Notes on an antibody Fv against an MmgE/PrpD family protein

The most distinctive feature of this site is a lone glutamate on a helix whose neighbours are mostly alanine and leucine. A binder must satisfy that acid while also covering the greasy surface around it. The target is an MmgE/PrpD family protein from Pseudomonadaceae, possibly a single domain of it, and the binder is an antibody Fv with a heavy chain (HC) and a light chain (LC). No binder described here was ever made or tested; structures and binding effects alike are computed.

Target sequence: MQFDPNTAIVKAVELTTAHLTKPDMQLLQSLADQYAASSVPPTVMAHLYGAVIAIGALTVEAIKAAGCSSQLGAILDGCLRDGEVMYLAFDSTGPFVEGLEEFDW

Starting binder, HC then LC: VH: EVKLLESGGGLVKPGGSLKLSCTASGIDDGNLYESWVRQIPEKRLEWVASIIVGTSTYYPDSVAGRFTISRDNVRNILYLQMSSLRSEDTALYYCARIEYHNYWGQGTLVTVSS VL: DIVMTQAAFSNPVTLGTSASISCRSTKSIPNRPFFSDLYWYLQKPGQSPQLLIYQDSYRASGVPNRFSSSGSGTDFTLRISRVEAEDVGVYYCAQFSESHLTFGGGTKLEIK

Backbone model:
């Protein structure tokens, strides 16, 4: 039996880190560290060039509670409202989306 | 393992105030999600407050404006300030970390009675 | 507002058989466990509540695999295979949504 990837595809959104403010990226890194230091499943994972967020109500509330920008909050709300997005990825090489603000940092 | 201990319960008249404390001992896993939950014996559990990432606070309508959850990060103490207490606030009050953890205190009894 | 509805009593069960406890929510819950905001708690007699299942499907630390959750949309079931005497207590479902945690009314599990 060969592995067929179509049996396990999930929905993800990928965006450039240019749509994050510098404080946004810093808070995602800080939350990733907090999740890693706890027995809570890590739903925010960060790396040198971005972050991955598992889209769930508790995780979105934790990011907002950490003081995210209004744009990051709106992106998270859109992903949560979709109901089928499992992951939101930010990567420095990710796509730009027209209508979202871009930040220098 | 974290051990949680509530204190500050007691008898108070309607309209009065109390401040509950929850102390943690043992190895602490982090404080991303912290809550107060109350229960009248043999009745349902009722959520009354949460603080998320130590900063953002949430309450049900039944206690909003009367209860305030807060924490002292230096002393690692979780608080519940209760004011304008009513007889229906009589319950055993637990502090808990309940979203991913099985950490509950034993509860502190609040009795609101004339 | 979200309402979580449970029957107050389960049908009494014989030790070693299976039990099912139902929960209904007025808000639909995604059919992907890791992203679900459905929780199950057990309160044994004279004890503090304890978490059994978080995010619909993940067992909390120390919870045996004879506990499982299933369901989608608005209807969910906690299943207990091979019921033991220590399983006696009140089972609560709960949902975290819109920054609120809402408990069901609890279902008391009884042994014949």

Numbering runs sequentially along each chain. Binder residues carry the prefix HC or LC; residues without a prefix belong to the target. The glutamate is E61. Around it lie A57, L58, A62 and A65 on helices, a loop running through S39, V40 and P41, and another running from G83 to M86. In the starting model, HC Y58 and LC S99 hydrogen-bonded to E61, HC I52 and HC V53 lay over the alanines, LC F96 covered A57 and L58, and HC Y100 and HC H101 met the S39 to P41 loop. Every variant below was built on the running best at that point, beginning with this design.

1. The first variant paired the swaps HC V53T, in CDR-H2, and LC F96E, in CDR-L3. Together they were predicted to weaken binding, and the starting design stayed the running best. HC V53 had packed against L31, A62 and A65, and LC F96 against A57 and L58. The model found no dependable placement for either new side chain, so their contacts cannot be read. A likely reason is that both swaps put polar or charged groups where the target offers mainly greasy surface.

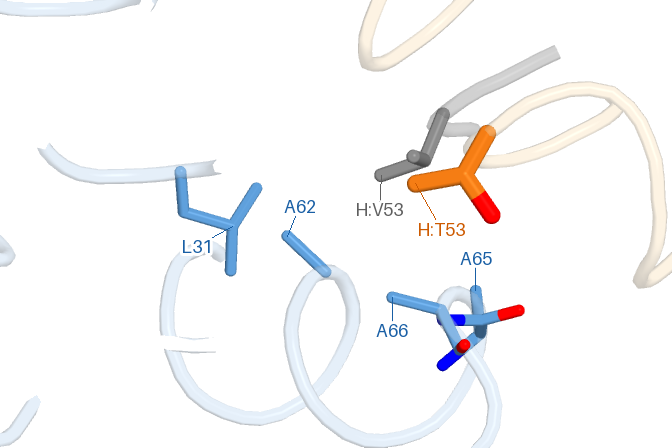
Close-up of HC V53T near L31, A62, A65 and A66, with the old side chain in gray, the new one in orange and the target's residues in blue. Dashes in these pictures mark polar contacts in a single prediction; the text follows the consensus of the predictions, so the two can differ.

2. Next came three heavy-chain swaps: I52P and Y58F in CDR-H2, and E99R in CDR-H3. The complex was predicted to be destabilized, so the running best did not change. HC I52 had rested on E61, A62 and A65, HC Y58 had hydrogen-bonded to E61, and HC E99 had lain against L58. The new residues could not be placed with confidence. Phenylalanine has no hydroxyl with which to keep the bond to E61, which probably contributed, though the three effects cannot be separated.

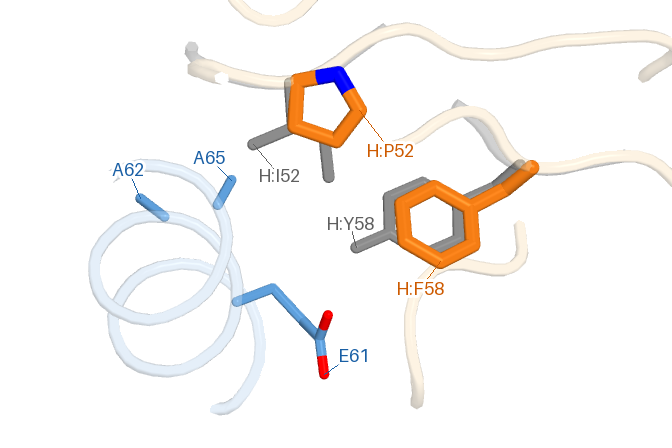
Close-up of HC I52P and HC Y58F, with the variant laid onto the earlier design's pose, near E61, A62 and A65.

3. This variant combined HC Y33F in CDR-H1, LC R32N in CDR-L1 and LC S99G in CDR-L3. Computed binding went up, and the variant became the running best. HC Y33 had hydrogen-bonded to Y35 and to the backbone of L58; HC F33 gave up those bonds but still packed on L58 and A62. LC R32 had leaned on E84 and M86, whereas LC N32 hydrogen-bonded to the backbone of I55 and V85, paired backbone to backbone with G83, and kept its hold on M86. LC G99 lost the serine's bond to E61, and LC Y54 let go of P41, while HC S56 gained a bond to the backbone of A65. The new asparagine bonds may explain part of the gain, but no single swap can claim it.

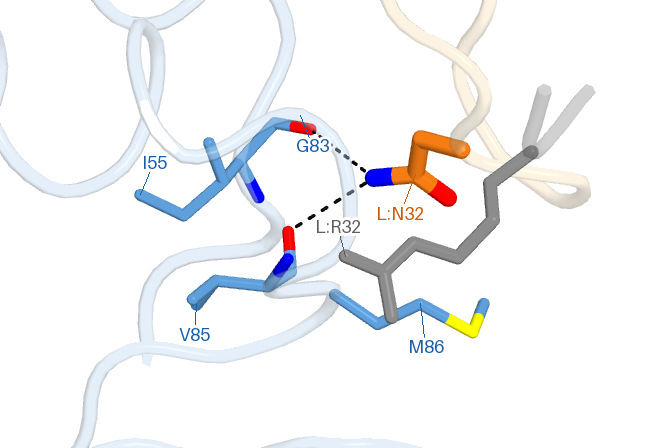
Close-up of LC R32N, with the old binder laid onto the new pose, near I55, G83, V85 and M86.

4. Two CDR-L1 swaps followed, LC N32R and LC D37Y, the first restoring the starting arginine. The pair was predicted to weaken binding severely, and the running best was kept. LC N32 had held the backbone of I55 and V85, as well as G83 and M86, while LC D37 had packed on A57. Neither replacement settled into a trustworthy position. Both new side chains are much larger than the ones they replaced, so crowding is a reasonable guess, but the swaps were not tested apart.

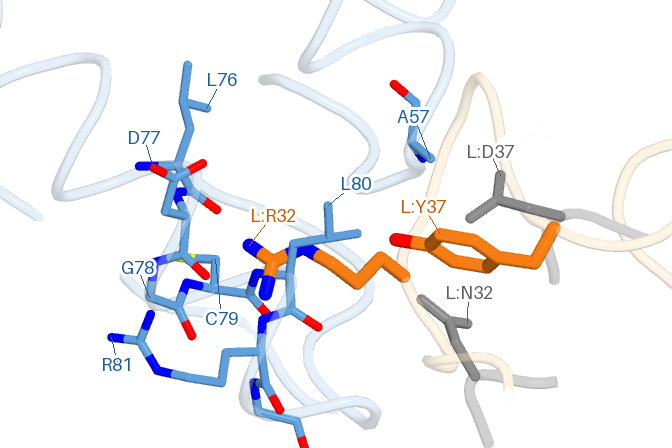
Close-up of LC N32R and LC D37Y, with the variant laid onto the earlier design's pose, near A57 and the stretch from L76 to D82.

5. The swaps here were HC Y58R in CDR-H2, HC Y103E in CDR-H3 and LC F96S in CDR-L3. Computed binding went down sharply, leaving the running best in place. HC Y58 had both bonded to and packed on E61, LC F96 had covered A57, L58 and E61, and HC Y103 had made no steady contact with the target. The new contacts could not be read with confidence. Serine is too small and polar to replace phenylalanine's greasy surface, which is one probable contributor. An arginine at HC 58 could in principle have paired with E61, but any such benefit did not rescue the variant.

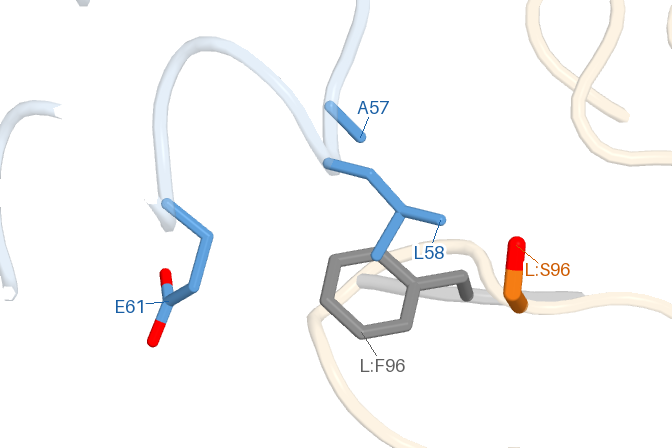
Close-up of LC F96S near A57, L58 and E61.

6. Three CDR-H3 swaps were made together: HC E99A, HC Y100W and HC Y103N. The variant was predicted to weaken binding, and the running best carried on unchanged. HC E99 had lain against L58, and HC Y100 had packed on V40, P41 and L58; HC Y103 had no steady partner on the target. No reliable pose emerged for the replacements. Tryptophan is still aromatic, so loss of greasy character does not account for the result, and the contacts do not show which swap mattered.

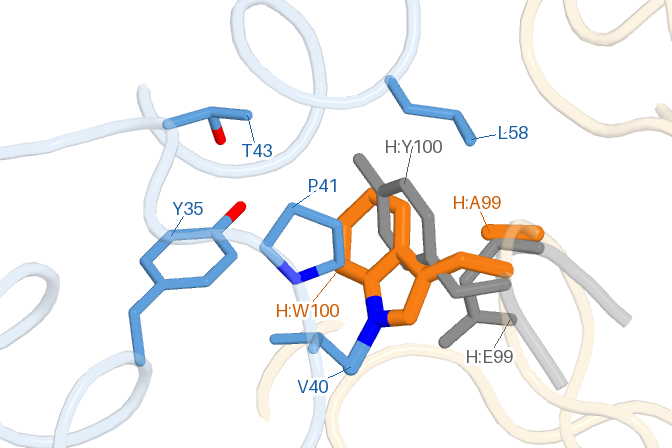
Close-up of HC Y100W and HC E99A near Y35, V40, P41, T43 and L58.

7. A single swap, HC F33Y, put the starting tyrosine back into CDR-H1. It was predicted to destabilize the complex, so HC F33 stayed in the running best. HC F33 had packed on L58 and A62, and the tyrosine could not be confidently placed. Because nothing else changed, this variant does isolate the position: in this background, phenylalanine is the better predicted choice. The likely reason is that L58 and A62 suit a plain greasy ring better than one carrying a polar hydroxyl.

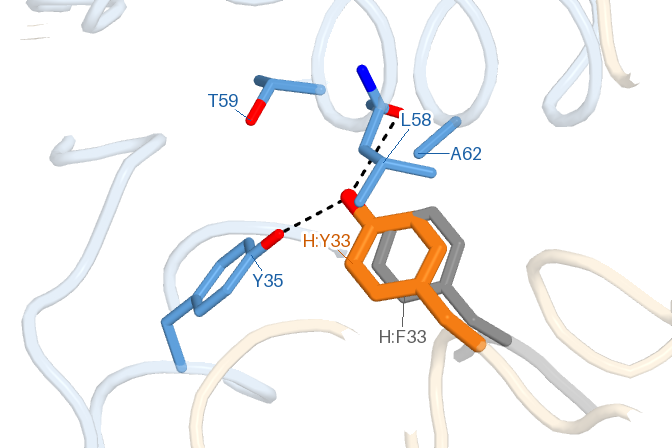
Close-up of HC F33Y near Y35, L58, T59 and A62.

8. LC N31K in CDR-L1 was combined with LC L101W in CDR-L3. The pair was predicted to strengthen binding by a large margin, and it became the running best. LC N31 had paired with G83 backbone to backbone; LC K31 touched G83 and E84 only lightly. LC L101 had no lasting contact, and LC W101 made just a glancing one with L58. Lysine's positive charge near the acidic E84 may have helped, but contacts this modest do not fully explain so large a gain, and the two swaps were never separated.

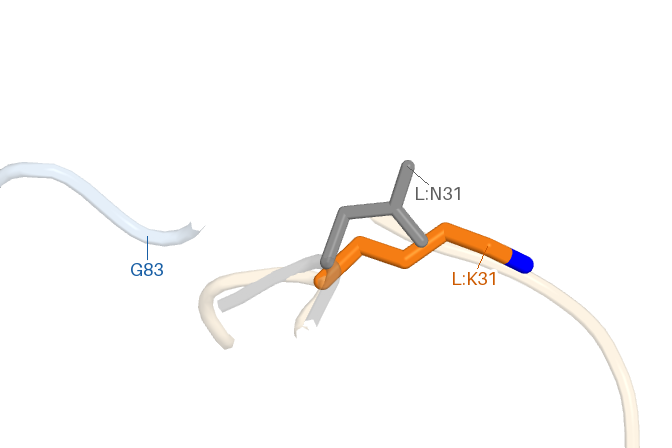
Close-up of LC N31K near G83.

9. This variant carried HC F33W in CDR-H1 and HC Y58L in CDR-H2. It was predicted to weaken binding severely, and the running best held. HC W33 packed on target L58 and on E61 but no longer on A62. HC L58 still lay against E61 but lost the tyrosine's hydrogen bond, as expected for a side chain with no polar group. Elsewhere, HC V53 came away from A62 and A65, and HC D29 from S38, while LC W101 settled onto target L58. The blame cannot be divided between the two swaps.

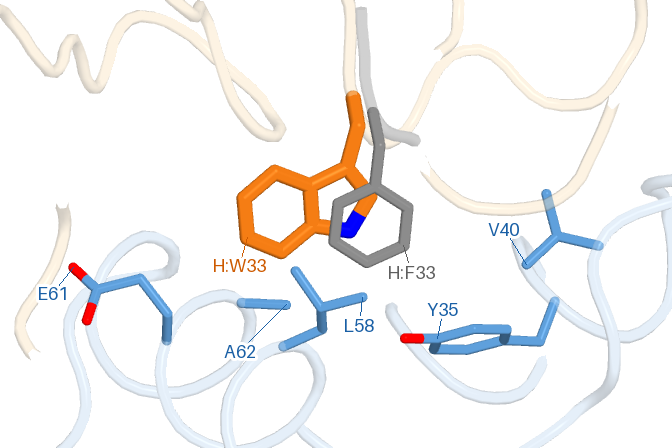
Close-up of HC F33W near Y35, V40, L58, E61 and A62.

10. Two light-chain swaps came next: F35D in CDR-L1 and Y54Q in the framework. Computed binding went down, and the running best was retained. LC F35 had packed on A54 and M86; LC D35 instead lay against G56 and hydrogen-bonded to the backbone of A57. LC Y54 had only brushed P41, and LC Q54 only brushed L58. LC F34 gained packing on A54 and Y87, and the backbone of LC E98 bonded to E61. Against that, HC Y58 lost its bond and its packing on E61, and HC I52 left A62. Losing the hold on E61 probably outweighed the new bonds.

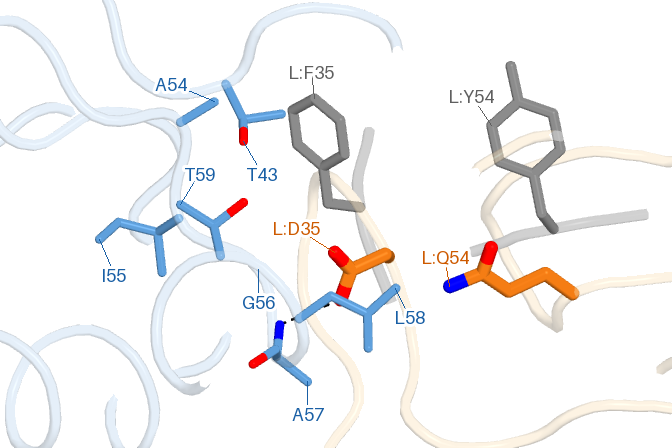
Close-up of LC F35D and LC Y54Q near T43 and the stretch from A54 to T59.

11. HC F33Y returned, this time alongside HC H101W in CDR-H3 and LC Y54F in the framework. The trio was predicted to weaken binding, so none of it was kept. HC Y33 recovered its bonds to Y35 and the backbone of L58 and still packed on L58 and A62, and LC F54 packed on V40 and P41. HC W101, however, had no steady contact, where HC H101 had hydrogen-bonded to S39 and packed on S39 and V40. HC S56 also lost its bond to the backbone of A65, HC Y100 its packing on P41, and HC D29 its packing on S38. The loss of histidine's polar contacts with S39 is a plausible part of the cause.

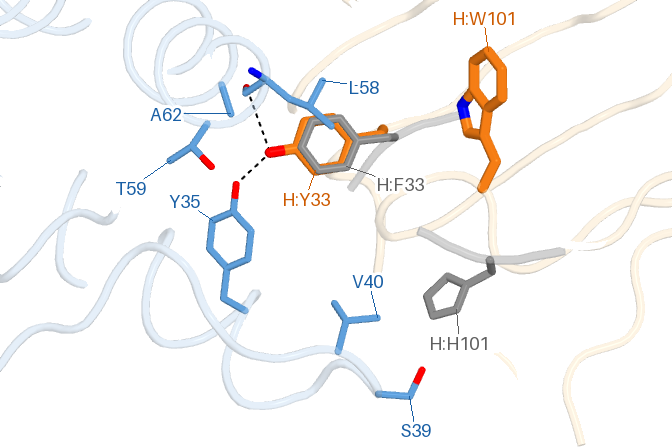
Close-up of HC F33Y and HC H101W near Y35, S39, V40, L58, T59 and A62.

12. LC G99R, in CDR-L3, was tried alone. It was predicted to destabilize the complex, and the glycine remained. LC G99 had scarcely met E61, whereas LC R99 packed on it and formed a salt bridge. On charge alone that looks like an improvement, so the visible contacts do not explain the result. The lesson is that a new salt bridge does not guarantee better predicted binding.

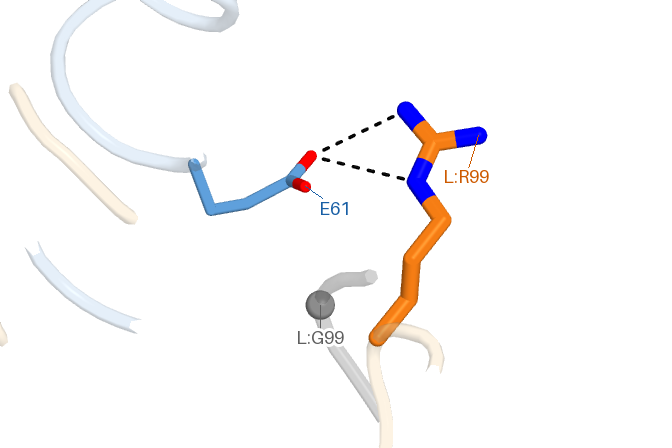
Close-up of LC G99R near E61.

13. Another lone swap, LC F35Y, changed CDR-L1. It was predicted to strengthen binding, and LC Y35 entered the running best. LC F35 had packed on A54 and M86, while LC Y35 only skimmed I55 and G56. Nearby, LC P33 gained packing on V85. The tyrosine's own contacts are lighter than the phenylalanine's, so they account for little of the gain; its polar hydroxyl may simply suit a less buried position.

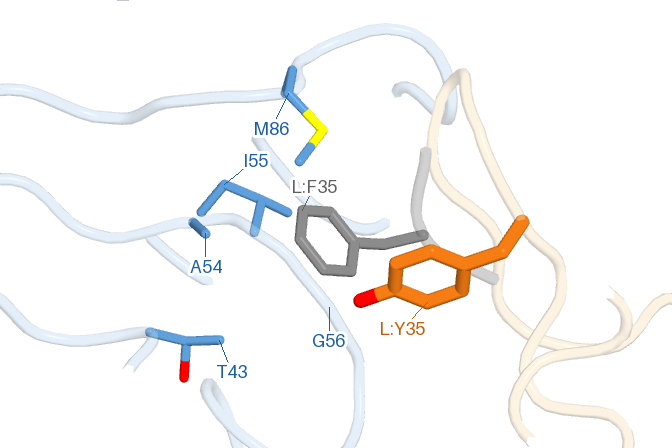
Close-up of LC F35Y near T43, A54, I55, G56 and M86.

14. The next variant joined HC Y100L and HC H101W in CDR-H3 with LC D37N in CDR-L1. Computed binding went down by a large margin, and the running best was unaltered. HC Y100 had packed on V40, P41 and L58, HC H101 had packed on S39 and bonded to its backbone, and LC D37 had packed on A57 and bonded to its backbone. None of the replacements could be placed reliably. Leucine offers no aromatic ring to cover the loop and L58, a likely contributor among several that cannot be told apart.

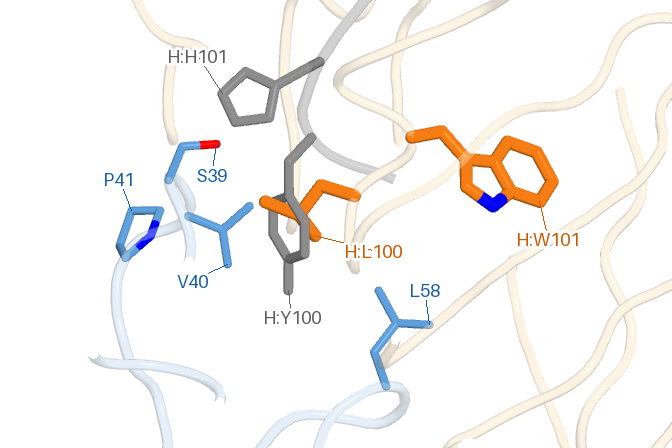
Close-up of HC Y100L and HC H101W near S39, V40, P41 and L58.

15. LC E98N, in CDR-L3, was a single swap. It was predicted to weaken binding, and the glutamate stayed. Both LC E98 and LC N98 made only a faint contact with E61. Removing a negative charge beside another acid might have been expected to help, so simple charge reasoning fails here, and the contacts offer no explanation.

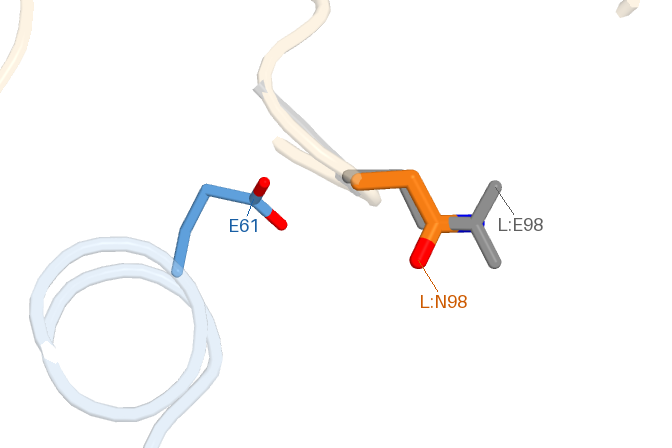
Close-up of LC E98N near E61.

16. LC P33R changed a CDR-L1 position on its own. The swap was predicted to destabilize the complex, and the proline was kept. LC P33 had packed on E84, V85 and M86, but LC R33 found no steady contact, despite a charge that might have suited E84. The neighbours suffered too: LC P30 lost its packing on A57, LC K31 its bond to the backbone of G83, and LC D37 its bond to the backbone of A57. Proline's compact, greasy surface probably matches V85 and M86 better than a long charged chain does.

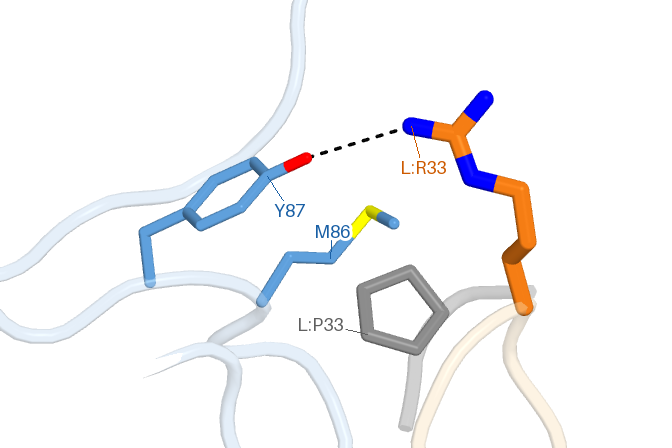
Close-up of LC P33R, with the old binder laid onto the new pose, near M86 and Y87.

17. HC L32F in CDR-H1 was paired with LC D37L in CDR-L1. Together they were predicted to weaken binding severely, and the running best stood. HC L32 had packed on Q34, Y35 and V40, and LC D37 had packed on A57 and bonded to its backbone. Neither new side chain took up a dependable position. A leucine at LC 37 cannot make that side-chain hydrogen bond, which probably hurt, though the share due to HC L32F is unknown.

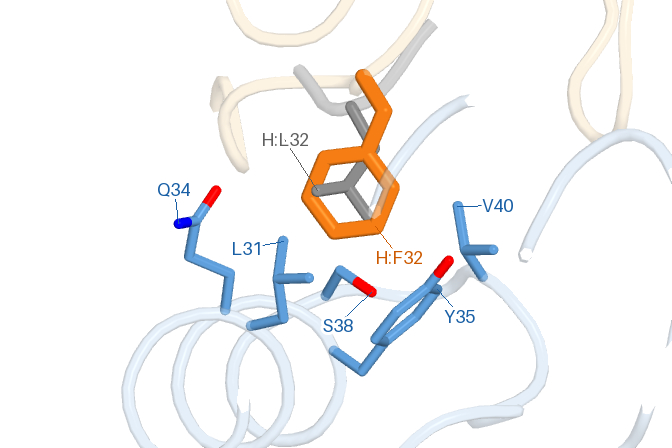
Close-up of HC L32F near L31, Q34, Y35, S38 and V40.

The overall best is therefore the variant that introduced LC F35Y. It differs from the start by HC Y33F, LC N31K, LC R32N, LC F35Y, LC S99G and LC L101W, and it is predicted to bind far more strongly than the starting design. In its final model, LC K31 bonds to the backbone of G83 and forms a salt bridge with E84.

Final binder, HC then LC: VH: EVKLLESGGGLVKPGGSLKLSCTASGIDDGNLFESWVRQIPEKRLEWVASIIVGTSTYYPDSVAGRFTISRDNVRNILYLQMSSLRSEDTALYYCARIEYHNYWGQGTLVTVSS VL: DIVMTQAAFSNPVTLGTSASISCRSTKSIPKNPFYSDLYWYLQKPGQSPQLLIYQDSYRASGVPNRFSSSGSGTDFTLRISRVEAEDVGVYYCAQFSEGHWTFGGGTKLEIK

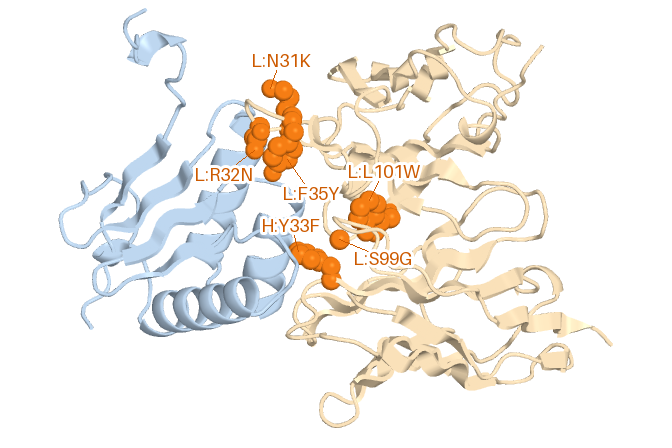
The whole final complex, with the target in pale blue, the binder in pale orange, and the side chains that differ from the start as orange spheres.

What does this target want from a binder? The predictions favor a greasy heavy-chain surface over the helix, with HC I52 and HC V53 on the alanines and a phenylalanine at HC 33 against L58 and A62. That phenylalanine has the firmest support, since tyrosine did worse when tested alone; tryptophan also failed, but in company. E61 seems best met by the tyrosine at HC 58, which can both pack and hydrogen-bond. Phenylalanine, arginine and leucine there all belonged to losing variants, though never by themselves. LC F96 appears to be worth keeping as a large greasy cover for A57 and L58, and HC Y100 and HC H101 as partners for the S39 to P41 loop, with the same caution about combined swaps.

On the light chain, the predictions favor a small polar asparagine at LC 32, a lysine at LC 31 near E84, a compact proline at LC 33, a tyrosine at LC 35 and an aspartate at LC 37 that bonds to the backbone of A57. The cases for LC P33 and LC Y35 rest on single swaps; the others rest on combinations. What to avoid is polar or charged groups over the alanines and L58, bulk at LC 32, and added charge aimed at an acid for its own sake. LC G99R made its salt bridge to E61 and still lost, so a new contact is worth having only if the rest of the interface keeps its hold.